# Interface edits in a minibinder against a SmpA/OmlA domain lipoprotein

The target is a lipoprotein SmpA/OmlA domain-containing protein from Alphaproteobacteria.

Target sequence: MKPMKIMLACGLLAFTAACETIPFEERAKAYEDQMTQRFVGKSADELVLAFGPPQSSYKLTDGRDVLQYEQKRTSTQGGESYTSFREVIRFRTETDAAGNVRTVQYNESVPVTNSSPIYTVNQNCIRRFVVASDKKVESFRWEGNACFR

Starting minibinder sequence: DPLYEFYLRLLSIEEIEDDEEAEDLREEAHQALQESIRQVRQKGYSEDEAQYYINEYQRQFNKMRSMIRRMREENRARQ

This is the structural model for those sequences.
Amino acid sequence: MKPMKIMLACGLLAFTAACETIPFEERAKAYEDQMTQRFVGKSADELVLAFGPPQSSYKLTDGRDVLQYEQKRTSTQGGESYTSFREVIRFRTETDAAGNVRTVQYNESVPVTNSSPIYTVNQNCIRRFVVASDKKVESFRWEGNACFR
Amino acid sequence: DPLYEFYLRLLSIEEIEDDEEAEDLREEAHQALQESIRQVRQKGYSEDEAQYYINEYQRQFNKMRSMIRRMREENRARQ
């Protein structure tokens, strides 16, 4: 195998999408376990050290607090430009050695600028922590499409 | 999975010789992406779960487009 083909194959193997084989449920479980291990049973101060002040909070009637962290991102993707070539029919006149004139059809390759479609990506993650009256984190819940990758 | 099957075929391409071939491959990648998205939407996932998979497919699609562009640019540089 030529050195260039080996280098290209190794580079392309870095794009192997092992990610497609890991289901959402498995990644969600790992995320839940990580966040629970890190924060549940710990002081709520750990949340502020990790994430800053919560975006919102609510005091329950039983004295517990619900702290909510929210991250939302809207981005535009696509729209890449590339050049392609298109054959355009042209005509020219030719004069032969006898002086006869005729019209000859030929193709000309001309560059064309193309762009891919543009689309909007909406990513969100909501994290909620229930904090007991003793200021310890009691439970964790999440929702959204972008809390983990 | 249509996008994954396309990726495997893309790996077997040693070089992209002209711009028309690159354009065809980009269109094929886009068609594979749309089919993968359609299949996700047919599986009965919640909105968040479906969008999670769609986001991952979009990310993979963008990587493939970048790869096609680089393979074409590298071949042009050799000419």

All structures and changes in binding described here are computational predictions, and none has been checked by experiment.

## Round 1: Q51E

Q51E ranks lower than its parent, the starting design. Gln51, in binder helix 3, rests against target Asn145, whereas the glutamate variant has no reliably predicted binding pose. The two side chains are nearly the same shape, so the likely cause is chemical: the edit removes a hydrogen-bond donor and adds a charge that may be costly to bury. Gln51 is kept.

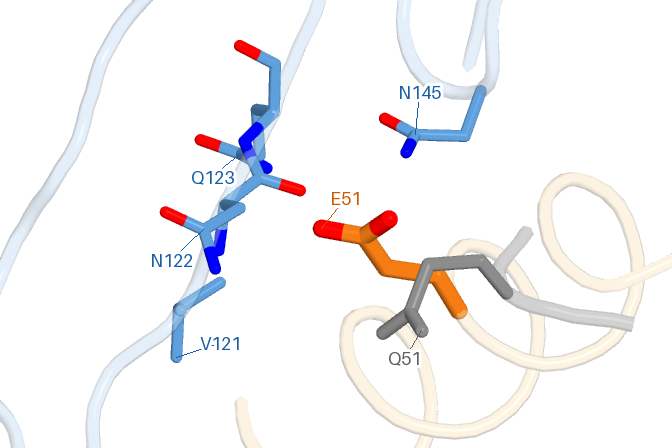
Q51E laid onto the parent's pose near target Val121, Asn122, Gln123 and Asn145, with the old side chain in gray, the new one in orange and target residues in blue. Each close-up shows one of several predicted models, with close polar atoms joined by dashes; a bond that most other predictions lack is treated as absent in the text.

## Round 2: E56W

E56W leaves the ranking essentially unchanged. Glu56 in binder helix 3 only grazes target Arg149, while the much larger tryptophan lies along target Ala18, Cys19, Glu20 and Thr21. The binder shifts, and its Glu23 gains a hydrogen bond to target Ser116. The added contacts bring no predicted advantage, and the edit is not carried forward.

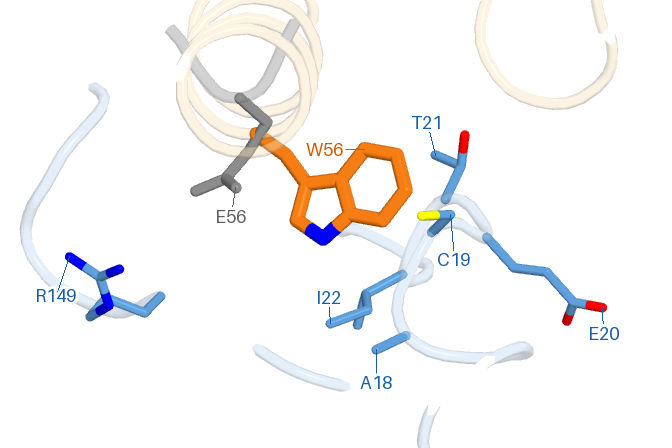
E56W beside target Ala18 to Ile22 and Arg149.

## Round 3: R78N

The R78N variant ranks level with the parent. Position 78 lies at the far end of binder helix 3, where neither side chain keeps a lasting contact with the target. The pose moves nonetheless: binder Tyr4 packs and hydrogen-bonds with target Thr16, and binder Leu8 meets target Leu12. These distant changes are hard to trace to the side chain itself. The parent stays.

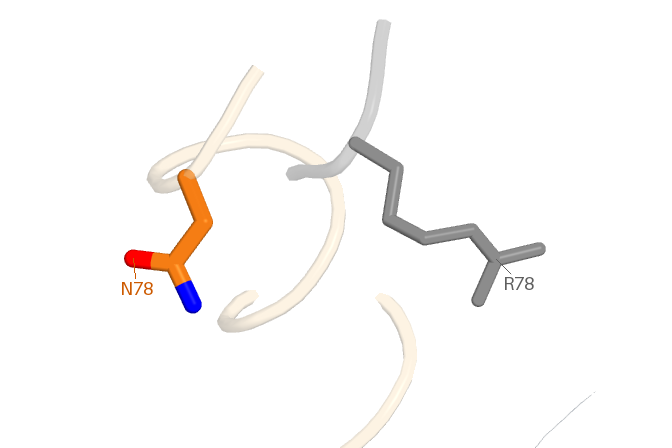
R78N, with the parent laid onto the new pose and no target residue near enough to draw.

## Round 4: R59F

With R59F, the design ranks about the same. Arg59 in binder helix 3 lies against target Arg149, bringing like charges together. Phenylalanine keeps that packing without the charge. In the shifted pose, binder Glu20, Glu23 and Glu27 also reach target Phe85, Thr83 and Tyr82, respectively. Removing a repulsion would ordinarily be expected to help, and the contacts do not explain the flat result. The parent is unchanged.

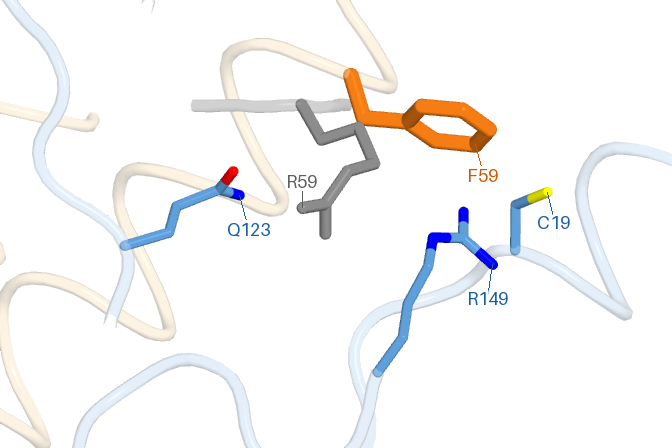
R59F with target Cys19, Gln123 and Arg149.

## Round 5: L11V

L11V ranks neither higher nor lower. Leu11 in binder helix 1 has no stable partner on the target. After a change in pose, the shorter valine touches target Leu8, and the binder's own Leu8 meets target Leu12. These small hydrophobic contacts appear to add little, and the edit is set aside.

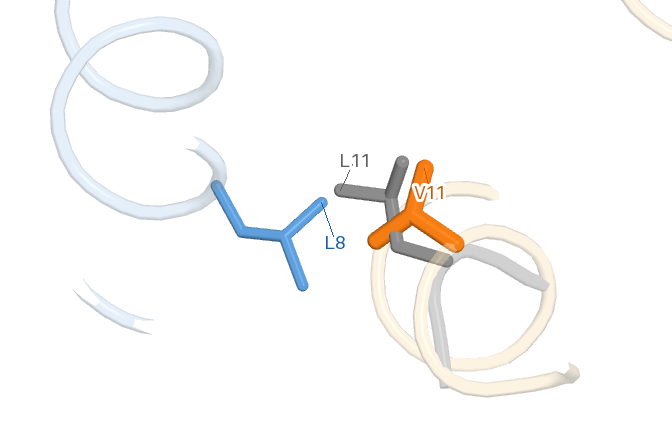
L11V near target Leu8, with the parent laid onto the new pose.

## Round 6: E49F and N55L

Together, E49F and N55L rank lower than the parent. Both sit in binder helix 3. Glu49 leans on target Phe24, close to the like-charged target Glu25, and Asn55 lightly brushes target Val121, Asn122, Gln123 and Asn145. With both made hydrophobic, the binder can no longer be placed with confidence. The ring may crowd the Phe24 site, or leucine may suit its amide-rich surroundings poorly, but the effects cannot be separated. Neither edit is kept.

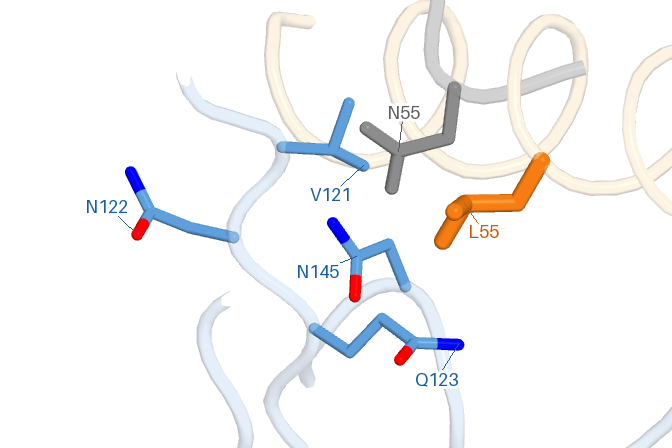
N55L among target Val121, Asn122, Gln123 and Asn145.

## Round 7: Y53F

Y53F lowers the ranking. Tyr53 in binder helix 3 packs against target Phe24 and hydrogen-bonds to its backbone. Phenylalanine differs only in lacking the hydroxyl, yet the variant yields no dependable pose. This suggests that the hydroxyl helps seat an aromatic ring here, at least in this parent. Tyr53 remains.

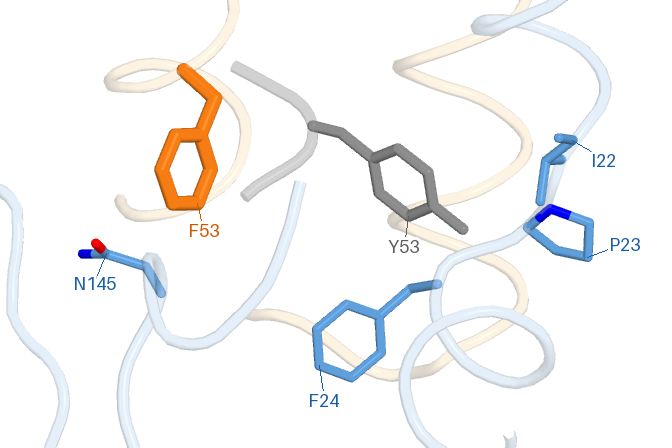
Y53F laid onto the parent's pose, with target Ile22, Pro23, Phe24 and Asn145.

## Round 8: Y52S

The Y52S variant ranks lower. Tyr52 in binder helix 3 contacts the aromatic target residues Phe24 and Phe148 and forms a hydrogen bond with target Arg27. Serine retains a hydroxyl but has neither the ring's surface nor its reach, which probably explains why the predicted complex becomes uncertain. The edit is dropped.

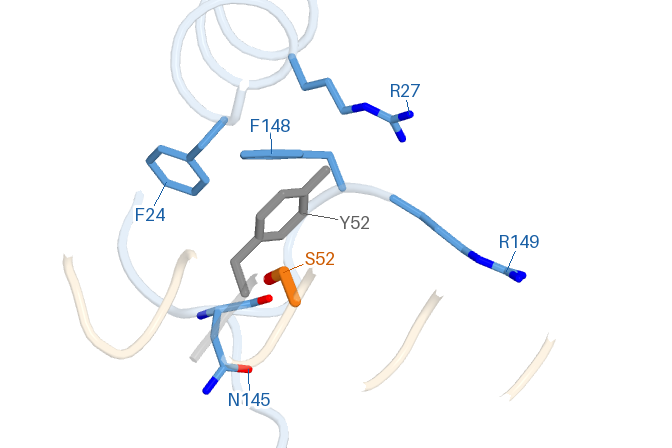
Y52S laid onto the parent's pose, with target Phe24, Arg27, Asn145, Phe148 and Arg149.

## Round 9: Q58I

Q58I ranks higher than the parent. Gln58, midway along binder helix 3, packs against target Tyr119. Isoleucine keeps that contact and extends it to target Gln77 and Val121. A branched, nonpolar side chain plausibly fits the ring and methyl groups of this patch better than an amide does. The pose also adjusts, bringing binder Tyr7 against target Leu8, Gly11 and Leu12. This variant becomes the parent.

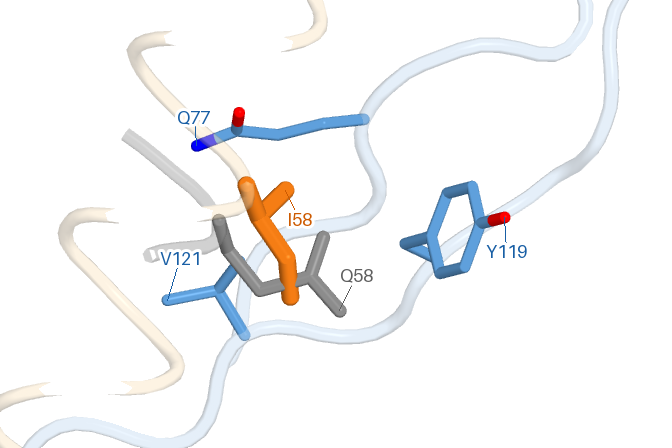
Q58I with target Gln77, Tyr119 and Val121.

## Round 10: Y7F and Q51L

Combining Y7F with Q51L gives a design that ranks far lower. Tyr7 in binder helix 1 lies against target Leu8, Gly11, Leu12 and Phe15, with hydrogen bonds to the target backbone at Leu8 and Leu12. Binder Gln51 still rests on target Asn145. Each edit strips a polar group from the interface, and no convincing pose remains. Round 1 hints that position 51 is sensitive, but either edit or both could be responsible. Both are discarded.

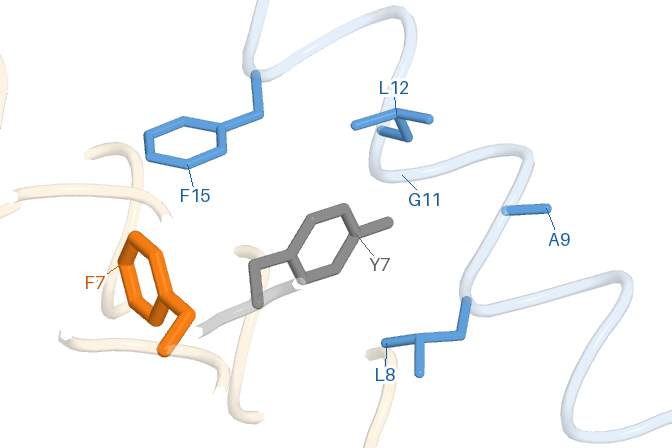
Y7F laid onto the parent's pose, with target Leu8, Ala9, Gly11, Leu12 and Phe15.

## Round 11: R59F and R65H

The pair R59F and R65H ranks higher. In binder helix 3, Phe59 exchanges the like-charge contact with target Arg149 for packing against target Gln77 and Val121, the patch that binder Ile58 also uses. At position 65, arginine's salt bridge to target Glu80 and hydrogen bond to target Ser116 give way to a compact histidine ring against target Tyr82 and Ser116.

Nearby, binder Phe61 reaches target Pro117, binder Asn62 meets target Gln77, and binder Ser66 hydrogen-bonds to target Glu80. Binder helix 1 gives up some packing at Tyr4, Tyr7 and Leu10. R59F alone makes no difference in round 4, but that parent lacks Ile58, so the gain cannot be assigned to either edit. Both are carried forward.

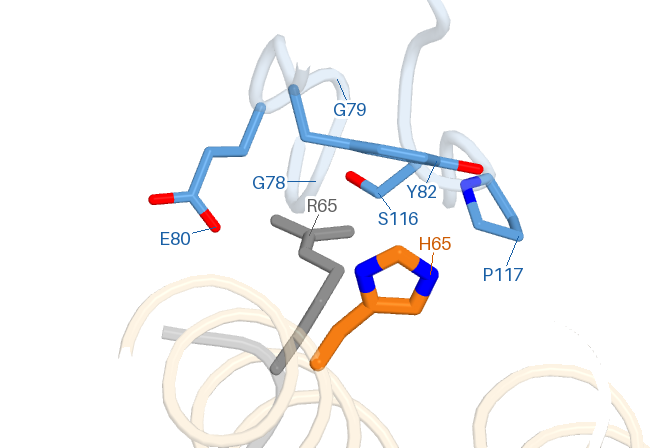
R65H with target Gly78 to Glu80, Tyr82, Ser116 and Pro117.

## Round 12: S66R

S66R moves the design higher in the ranking. Ser66 in binder helix 3 hydrogen-bonds to target Glu80, while arginine both lies along that side chain and forms a salt bridge with it. Binder Arg69 loses its own packing and salt bridge with Glu80, and binder His30 gains contact with target Pro117. The acid thus changes partners, and position 66 seems the better place from which to pair with it. Arg66 joins the parent.

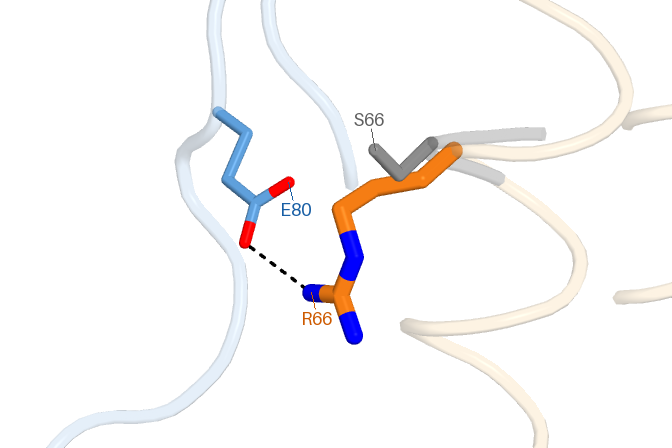
S66R beside target Glu80.

## Round 13: R69V

R69V ranks on a par with the parent. Arg69 in binder helix 3 touches target Tyr82 and hydrogen-bonds to the backbone of target Ser81. Valine preserves only the packing. Meanwhile, binder Arg26 replaces binder Glu23 as the hydrogen-bond partner of Tyr82, and binder Asp19 gains packing against target Phe85. With Arg66 present, the charge and hydrogen bond at position 69 appear dispensable. The edit is not adopted.

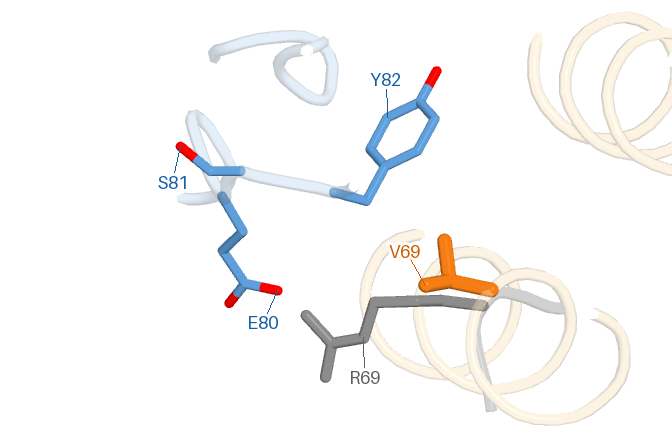
R69V with target Glu80, Ser81 and Tyr82.

## Round 14: R66A

With R66A, the design ranks lower. Alanine is too short to keep a steady target contact, so the packing and salt bridge between binder Arg66 and target Glu80 disappear. Binder Arg69 returns to Glu80 but gives up its hydrogen bond to the backbone of target Ser81. This supports the inference from round 12 that Arg69 is an incomplete substitute. Arg66 is retained.

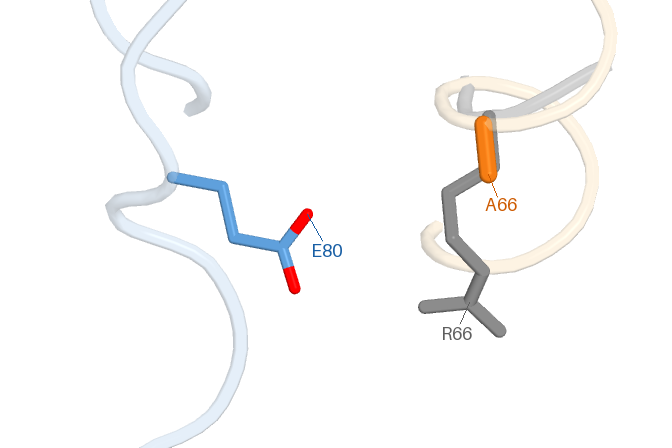
R66A beside target Glu80.

## Round 15: F59Y and R76Y

The variant carrying F59Y and R76Y ranks lower than the parent. Binder Phe59 contacts target Gln77, Val121 and Arg149, whereas tyrosine keeps only Gln77. Near the end of binder helix 3, both arginine and tyrosine at position 76 rest on target Phe85. Binder His30 also loses target Pro117, while binder Glu23 gains packing against target Tyr82. A hydroxyl that displaces the ring from Val121 is a plausible cause, although R76Y may contribute. Neither edit is carried forward.

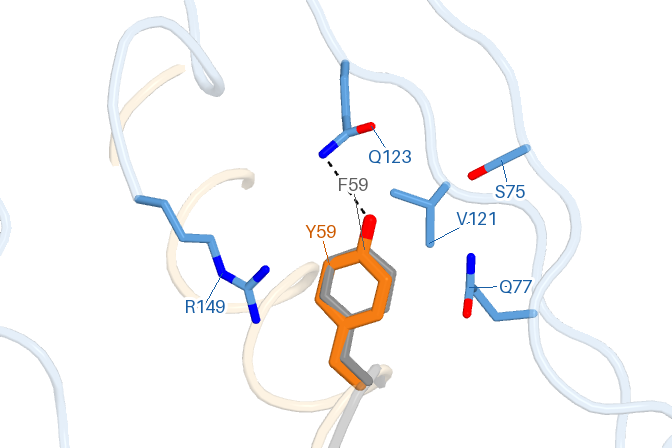
F59Y with target Ser75, Gln77, Val121, Gln123 and Arg149.

## Round 16: R26M and Y53V

R26M with Y53V makes little difference to the ranking. In binder helix 2, methionine packs against target Tyr82 as Arg26 does. Val53 abandons the tyrosine's contacts with target Thr21 and Phe24, including the backbone hydrogen bond, and settles on target Ile22, as do binder Tyr52 and Glu56. Binder His30 replaces binder Phe61 in packing against target Tyr119, and binder Arg69 loses its bond to target Ser81.

The hydrogen bond from position 53 is therefore not always required, despite round 7. Repacking around Ile22, the accompanying edit or the improved parent may compensate. The parent stays as it is.

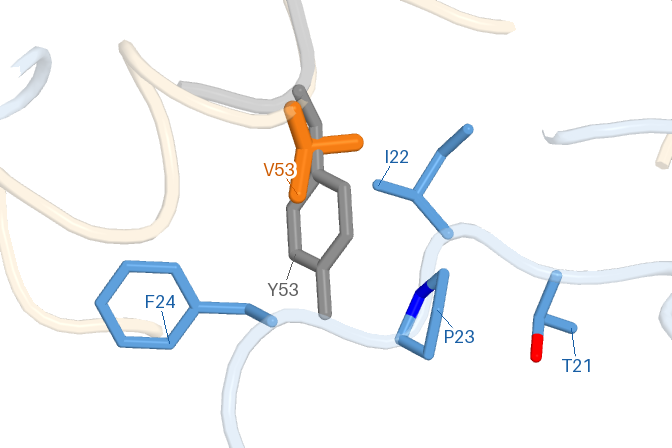
Y53V with target Thr21, Ile22, Pro23 and Phe24.

## Round 17: D1S

D1S ranks about equal to the parent. At the binder's N-terminus, aspartate skims target Thr21 and serine skims target Glu20. Elsewhere, binder Tyr7, Tyr52 and Tyr53 gain contacts with target Cys19, Ile22 and Pro23, respectively, and binder Phe61 leaves target Tyr119. Such a peripheral side chain probably matters little, and the edit is not kept.

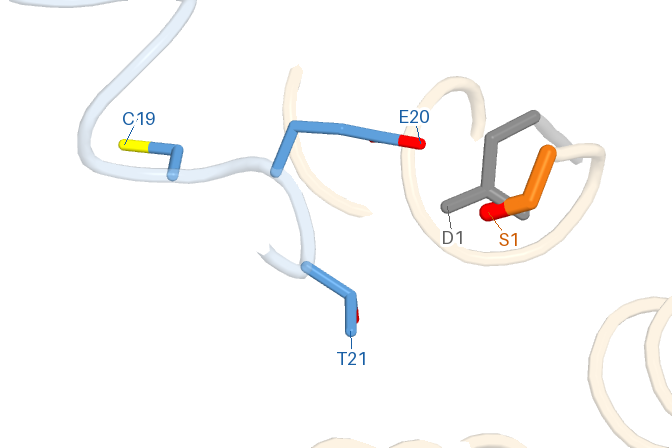
D1S near target Cys19, Glu20 and Thr21.

## Round 18: Q34E and N55E

Q34E and N55E together rank lower. Gln34 in binder helix 2 hydrogen-bonds to target Tyr119, which glutamate scarcely touches. Binder Asn55 packs against target Val121 and bonds to the backbone of target Asn122. Glu55 keeps the Val121 contact but turns to target Gln123 for its hydrogen bond and further packing.

Binder Asp48, Tyr52 and Tyr53 gain contacts, but binder His30, Ile58 and Phe59 lose target Pro117, Val121 and Gln77, respectively. Replacing neutral amides with acids may loosen this central patch, though neither edit is tested alone. Both are rejected.

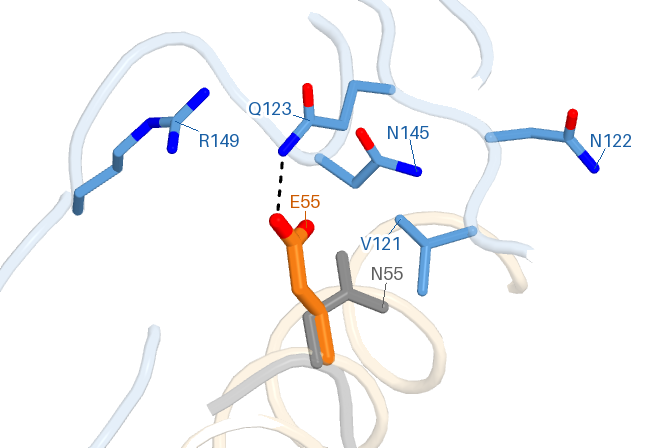
N55E with target Val121, Asn122, Gln123, Asn145 and Arg149.

## Final design: Q58I, R59F, R65H and S66R

The best design is the one from round 12. It ranks far higher than the start, and its interface is predicted with confidence.

Final sequence: DPLYEFYLRLLSIEEIEDDEEAEDLREEAHQALQESIRQVRQKGYSEDEAQYYINEYIFQFNKMHRMIRRMREENRARQ

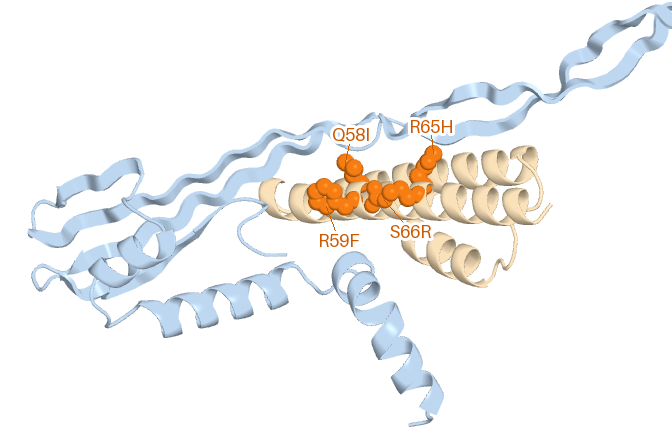
The final complex, with the target in pale blue, the binder in pale orange and the side chains changed by Q58I, R59F, R65H and S66R as orange spheres.

## What the predictions favor

Binder helix 3 carries most of the modelled interface. At its centre, the predictions favor nonpolar side chains against target Gln77, Tyr119 and Val121, supplied by binder Ile58 and Phe59, with Phe61 alongside. Binder His65 covers target Tyr82 and Ser116, although its benefit is seen only jointly with Phe59. Position 66 favors arginine over serine or alanine, apparently because it reaches target Glu80 with an opposite charge.

Earlier in that helix, the predictions favor a neutral amide at position 51 against target Asn145 and a large aromatic at position 52 against target Phe24 and Phe148. Tyrosine is preferred to phenylalanine at position 53, though valine is tolerated alongside R26M. Binder positions 1, 11, 56, 69 and 78 accept the substitutions tried, without benefit.

The predictions argue against an acid at binder position 51 and against shortening Tyr52 or Arg66. They also disfavor the pairs E49F with N55L, Y7F with Q51L, F59Y with R76Y, and Q34E with N55E. Overall, they favor hydrophobic packing at the central patch and a positive partner for target Glu80, with the surrounding amides and tyrosines preserved.